The target was a DUF4262 domain-containing protein from Bacteroidota.

Target sequence: MTDEQIKEYFEKLNNNIKEYGYHVTNILESDSPGFCYSTGIYQTYKIPEIFISSLPKGLCSEIIENYVEAFKDGKEISLNEKLNFLTDRFPVYLIDVPITNLKEYVLSSIKIYGDKEFKYLQVIYPDIEGIFPNEAGYDYDQDIMGALKK

Starting minibinder sequence: EEDDKEFATAVDFILGVSAFIGSASPEARRIFEELFMALEDRERREELARRLYDALSPEDRARLRRVKGFPFSQ

Predicted complex (target, then binder):
């Protein structure tokens, strides 16, 4: 019963990767912030997966879709610089994240990729005042899983 | 959808617990099997997760608390 339900879940996830190029998983908040991550972008497009802490599902999907579309359009996607094309709501950074920092987070990707290599970037976004996590006065609950430059 | 988020969260919770449950007591393993049966019932999952916590050793309780998407406040 439960083994079968989990098997069905991953069959659907794999089918999404096959048909749409990737799958997006959204995890509810608990004692720690909720989060969102892609699975399949690395396999399909050979560019890193996306991790996002604490944004709503719709905005996560928008950002991930725009990231993939920007790649497909041949746009240069720079790390550690403010990007204005992943959403029109605010600029974001993309930062490298070692998989070891995500081992308790991106569980579906770990299961799907197994022993195969994959890579993640994190989307870093500002608070309501436009302040980023590396700046004084930042007040959002975003978990930062990689090194954020000044 | 919120329902899709709840199911994805439940699956990731189950994956996280699976990492250590094999060495737990028979009672804890039985409760974990009941969690599988309750994936679509949030209140039942929360009840079973509390019972699982109580059946675990102190070391495994710490492991359970670190599993992301765990639906209980301390």
């Amino acid at each position: 019963m439960t083994d079968e339900q989990i098997k069905e879940y991953f069959e659907k996830l794999n089918n999404n990767i096959k048909e749409y190029g990737y799958h997006v998983t959204n995890i509810l908040e608990s004692d720690s912030p909720g989060f969102c991550y892609s699975t399949g972008i690395y396999q399909t497009y050979k560019i890193p997966e996306i991790f996002i802490s604490s944004l709503p599902k719709g905005l996560c999907s928008e950002i991930i879709e725009n990231y993939v579309e920007a790649f497909k359009d041949g746009k240069e996607i720079s790390l550690n610089e403010k990007l204005n094309f992943l959403t029109d709501r605010f600029p974001v950074y993309l930062i490298d994240v070692p998989i070891t920092n995500l081992k308790e987070y991106v569980l579906s990707s770990i299961k799907i990729y197994g022993d195969k290599e994959f890579k993640y970037l994190q989307v870093i976004y500002p608070d309501i005042e436009g302040i980023f996590p590396n700046e004084a006065g930042y007040d959002y609950d975003q978990d930062i899983m990689g090194a954020l430059k000044k | 959808e919120e329902d899709d988020k709840e199911f994805a969260t439940a699956v990731d919770f189950i994956l996280g617990v699976s990492a250590f449950i094999g060495s737990a007591s028979p009672e804890a393993r039985r409760i974990f099997e009941e969690l599988f049966m309750a994936l679509e019932d949030r209140e039942r999952r929360e009840e079973l997760a509390r019972r699982l916590y109580d059946a675990l050793s102190p070391e495994d309780r710490a492991r359970l608390r670190r599993v992301k998407g765990f639906p209980f406040s301390q």

All structures and binding outcomes described here were predicted by computation, and none was measured.

The first candidate changed F to R at position 36, in the binder's second helix, and computed binding went up. The phenylalanine had rested against target T2 and I6. The arginine made a backbone hydrogen bond to T2 and a salt bridge with target D3, suggesting that a complementary charge suited this spot better than an aromatic ring. This candidate became the incumbent, the design on which further edits were made.

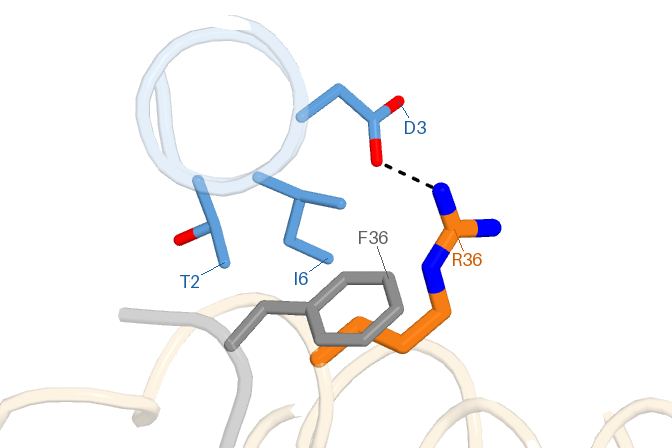
F to R at binder position 36, with the old side chain in gray, the new one in orange, and target T2, D3 and I6 in blue. Here and below, any dashes link polar atoms that lie close in one sampled model; some don't hold up in repeat predictions, and the text doesn't count them.

The next candidate combined T to F at position 9, in the first helix, with K to F at loop position 68. Computed binding fell sharply, and neither edit was kept. Binder T9 had touched target I27 and hydrogen-bonded to the backbone of L28, while binder K68 had lain against target F35 and Y105, hydrogen-bonding to the latter. The new complex could not be modelled reliably, and the loss could not be assigned to either edit alone.

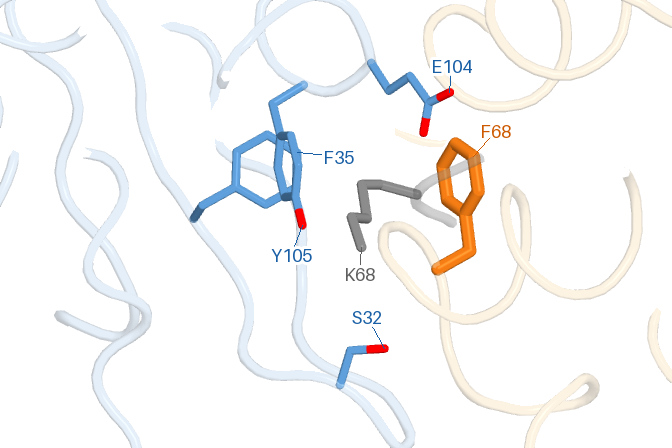
K to F at binder position 68, with target S32, F35, E104 and Y105.

Changing E to W at position 1 left computed binding about the same. The glutamate had only grazed target K57, whereas the tryptophan met target Y20 and Y22 and made a backbone hydrogen bond to H23. Binder E2 also gained a salt bridge with target K57 and a hydrogen bond to S61. These added contacts brought no evident benefit, and the incumbent stayed.

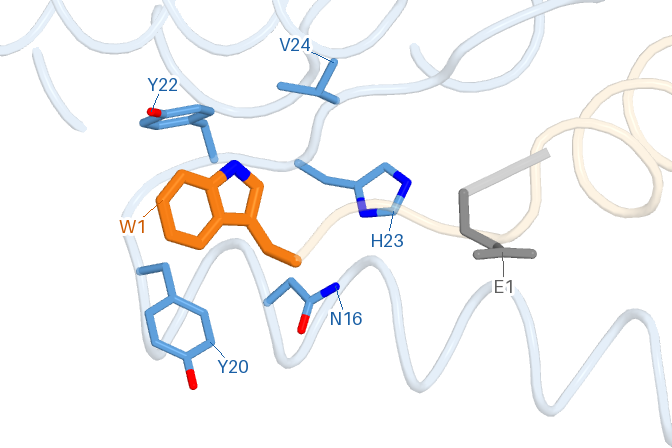
E to W at binder position 1, with the old binder laid onto the new pose near target Y20, Y22 and H23.

With R to A at position 66, in the fourth helix, computed binding held steady. The arginine had formed a salt bridge with target E104, which alanine scarcely reached. That charge pair therefore appeared dispensable in this design, although the incumbent retained R66.

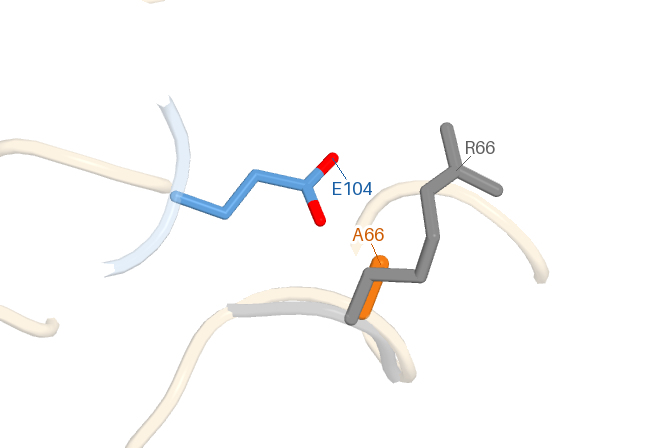
R to A at binder position 66, with target E104.

An edit of K to D at position 5, in the first helix, sent computed binding up by a large margin. The lysine had lain against target N26 and L28. Aspartate kept both contacts and added a hydrogen bond to N26 and a salt bridge with target K57. Elsewhere, binder V11, I14 and R36 gained contacts with target M1, while binder T9 lost touch with target I27. Removing a positive charge near K57 plausibly relieved repulsion. The new incumbent carried D5 and R36.

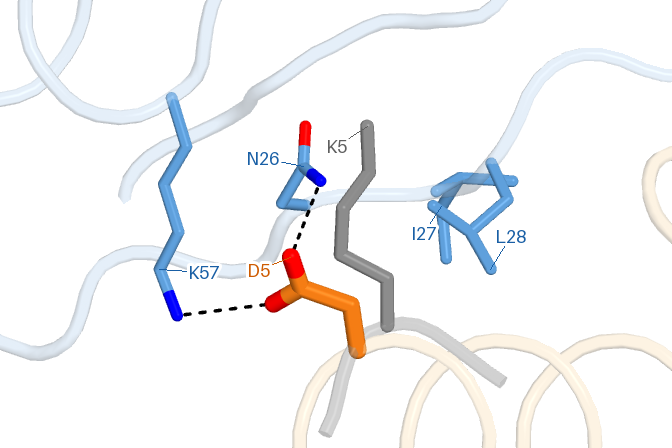
K to D at binder position 5, with target N26, I27, L28 and K57.

After T to V at position 9, computed binding dropped steeply. Valine is about the size of threonine but lacks its hydroxyl, and it touched target L28 without the hydrogen bond to that residue's backbone. Among other shifts, binder D12 lost its hydrogen bond to target S108. The similar shapes pointed to the hydroxyl as an important feature, and T9 stayed.

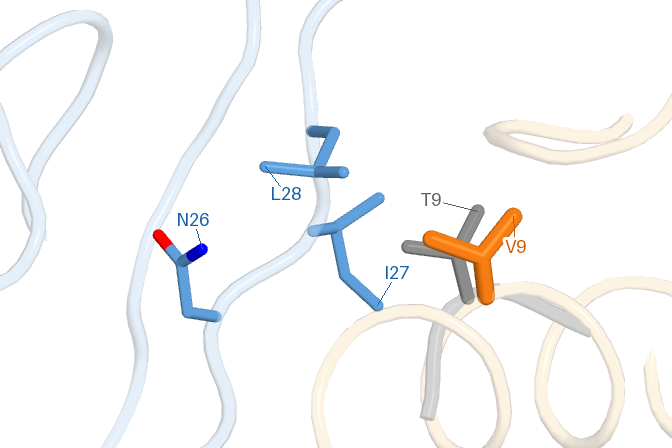
T to V at binder position 9, with target N26, I27 and L28.

Another candidate changed R to N at position 66, and computed binding went down. The salt bridge with target E104 disappeared, but alanine had lost it without penalty, so that alone was an unlikely cause. Binder F7, V11 and I14 also lost contact with target M1, while binder L39 and E40 reached target I6 and Q5, respectively. This wider rearrangement may have mattered more. The edit was dropped.

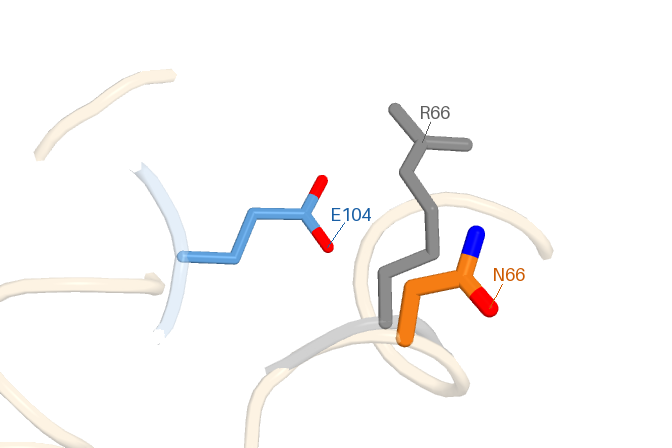
R to N at binder position 66, with target E104.

The edit K to S at position 68 lowered computed binding. The long lysine side chain had lain against both F35 and Y105 of the target, whereas serine reached only F35. Binder M37 also lost contact with target M1. Serine was probably too short to cover the aromatic pair, and the incumbent kept K68.

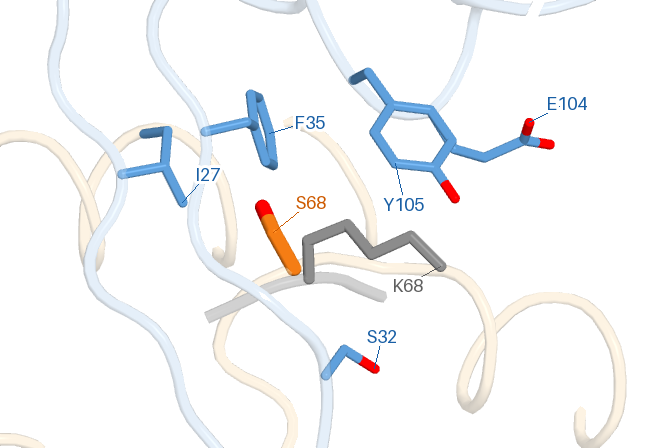
K to S at binder position 68, with target residues including F35 and Y105.

Pairing D to L at position 5 with F to V at position 7 made little difference to computed binding. Leucine still touched target N26, L28 and K57, without aspartate's hydrogen bond or salt bridge. Valine kept the contact with target Y9 but gave up M1 and Q5. Unless the edits offset each other, neither the polar bonds nor the ring seemed essential. Neither edit was carried forward.

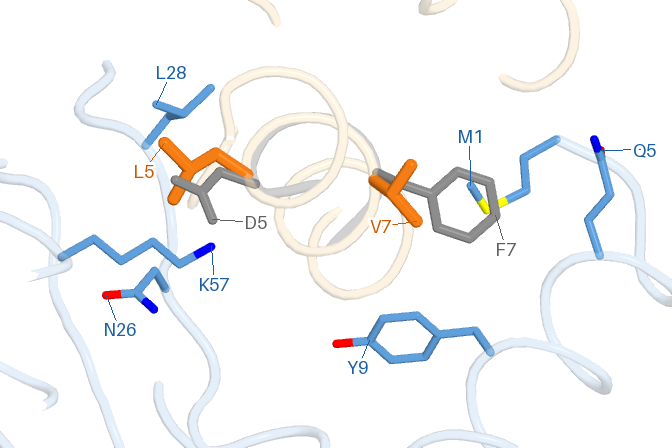
D to L at binder position 5 and F to V at position 7, with target M1, Q5, Y9, N26, L28 and K57.

When E to F at position 6 came together with F to E at position 7, computed binding rose. Binder E6 had leaned on target L28, which the new F6 only brushed. Binder E7 kept the old ring's contact with target Y9, lost M1 and Q5, and formed a salt bridge with target K12. Binder V11 also gained contact with target I6. The new charge pair was a plausible contributor, but neither edit was tested alone. Both joined D5 and R36 in the incumbent.

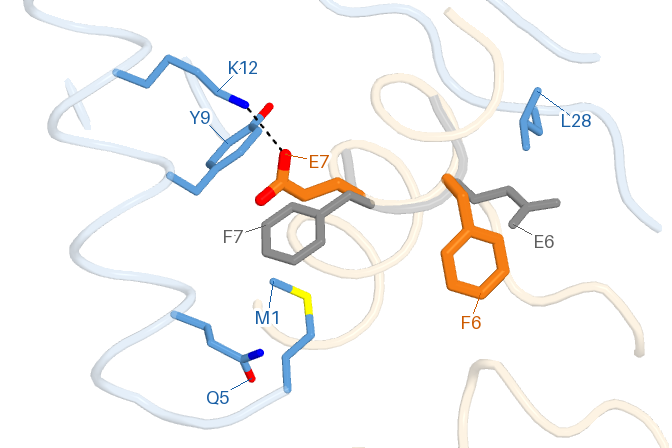
E to F at binder position 6 and F to E at position 7, with target M1, Q5, Y9, K12 and L28.

Changing I to E at position 14, in the first helix, brought computed binding down. Isoleucine had contacted target M1 and I6. Glutamate stayed against M1 and hydrogen-bonded to its backbone, but both it and binder V11 lost I6. A charged group probably suited this hydrophobic patch poorly, and I14 remained.

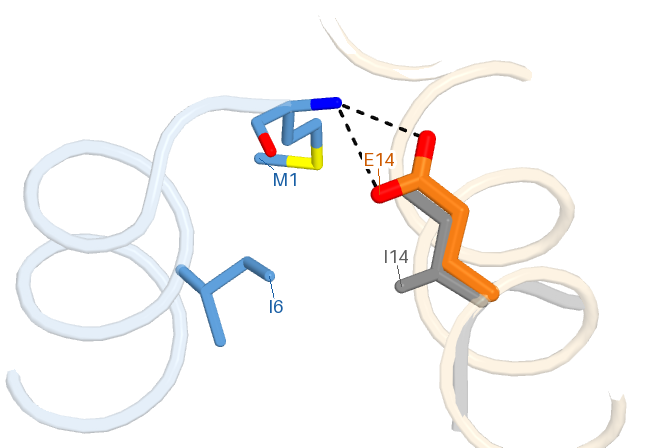
I to E at binder position 14, with target M1 and I6.

With D to A at position 12, in the same helix, computed binding was essentially unchanged. Aspartate had touched target I27 and L107 and hydrogen-bonded to Y37 and S108, while alanine made neither bond and hardly reached I27 or L107. The bonds may only have repaid the cost of taking a charged group out of water. The incumbent kept D12.

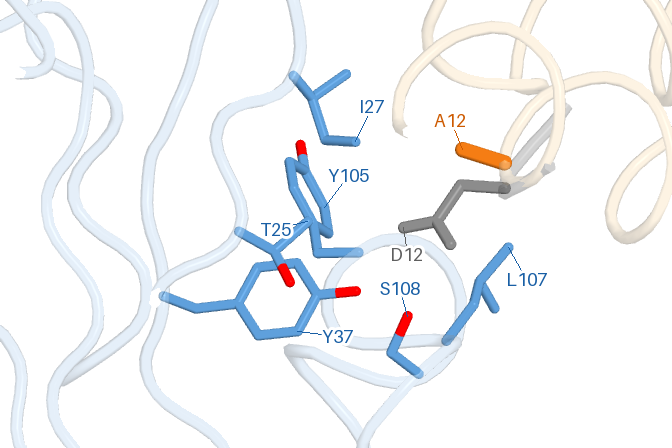
D to A at binder position 12, with target residues including I27, Y37, L107 and S108.

The next candidate carried A to W at position 10, also in the first helix, and its computed binding went down. Like alanine, tryptophan touched only target M1. Binder F6 gained contact with target L28, but binder V11 lost target I6 and binder I14 lost M1. The bulky ring may have disturbed its neighbours' packing, and it was not kept.

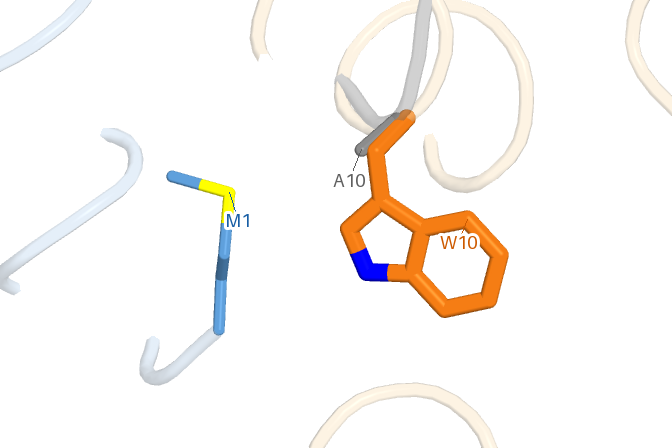
A to W at binder position 10, with target M1.

An edit of F to L at position 72, in the binder's terminal loop, left computed binding roughly level. Phenylalanine had made only glancing contact with target D31, and the leucine variant formed a backbone hydrogen bond to it. A bond from a potentially mobile tail may have been worth little. The incumbent stood.

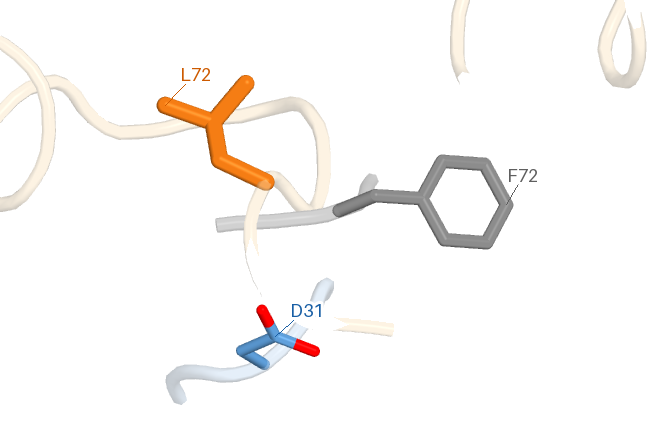
F to L at binder position 72, with target D31.

Following T to E at position 9, computed binding fell far below the incumbent's. Glutamate still hydrogen-bonded to the backbone of target L28 and also lay against I27 and L28, so a hydrogen bond alone was not enough. Binder D5, V11 and D12 lost contacts with target L28, I6 and S108, respectively. The longer, charged side chain probably unsettled the helix, and T9 was retained.

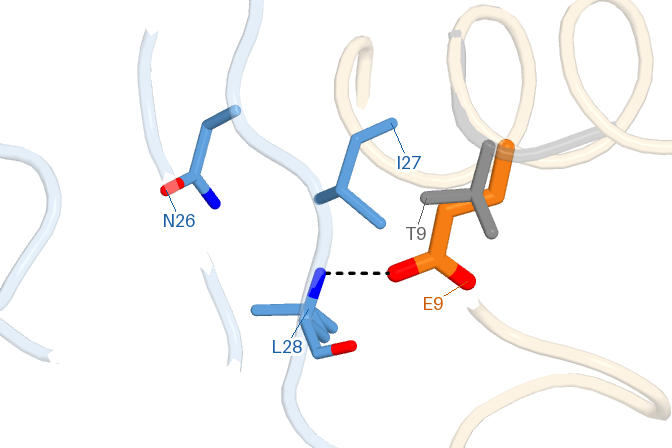
T to E at binder position 9, with target N26, I27 and L28.

Changing D to E at position 5 barely moved computed binding. Glutamate touched target N26, L28 and K57 but lacked aspartate's hydrogen bond and salt bridge. Together with the leucine candidate, this suggested that the earlier gain owed more to removing lysine than to those particular bonds. D5 stayed.

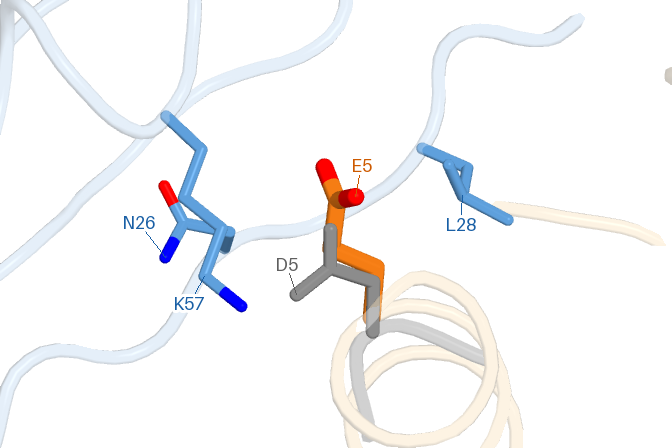
D to E at binder position 5, with target N26, L28 and K57.

The best candidate overall carried K to D at position 5, E to F at position 6, F to E at position 7 and F to R at position 36. Its computed binding was far above that of the start, and its interface was predicted with confidence.

Final sequence: EEDDDFEATAVDFILGVSAFIGSASPEARRIFEELRMALEDRERREELARRLYDALSPEDRARLRRVKGFPFSQ

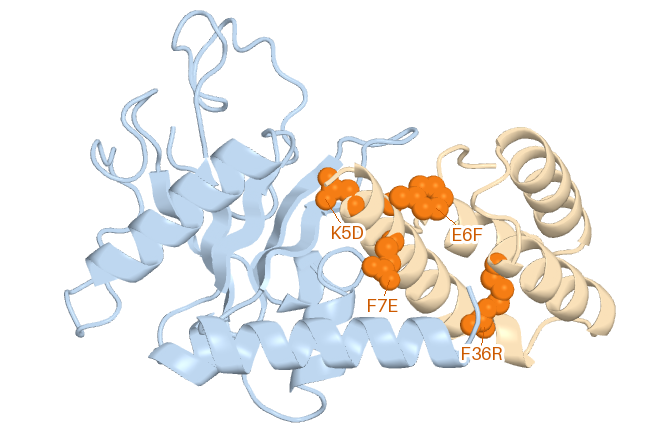
The whole final complex, with the target in pale blue, the binder in pale orange and the side chains that differ from the start as orange spheres.

Against this target, the predictions favored an interface carried mainly by the binder's first helix. Position 9 was the most sensitive tested, and it favored threonine, small and able to hydrogen-bond to the backbone of target L28. Position 5, beside target K57, accepted either acidic residue and, in a paired edit, leucine. Binder E7, facing target K12, was favored in combination with F6. A small A10 and the hydrophobic V11, I14 and L15 covered target M1, I6, Y9, F10 and L107, although positions 11 and 15 were never varied. Outside that helix, the predictions favored arginine at position 36, near target D3, and a long lysine at position 68, across target F35 and Y105.

The predictions disfavored lysine at position 5, valine or glutamate at 9, a bulky ring at 10, a negative charge at 14, asparagine at 66 and a short serine at 68. Extra contacts at the binder's ends added no clear computed binding, and positions 12 and 66 each tolerated alanine despite losing polar bonds. Overall, the predictions favored compatible charges around a closely fitting first helix.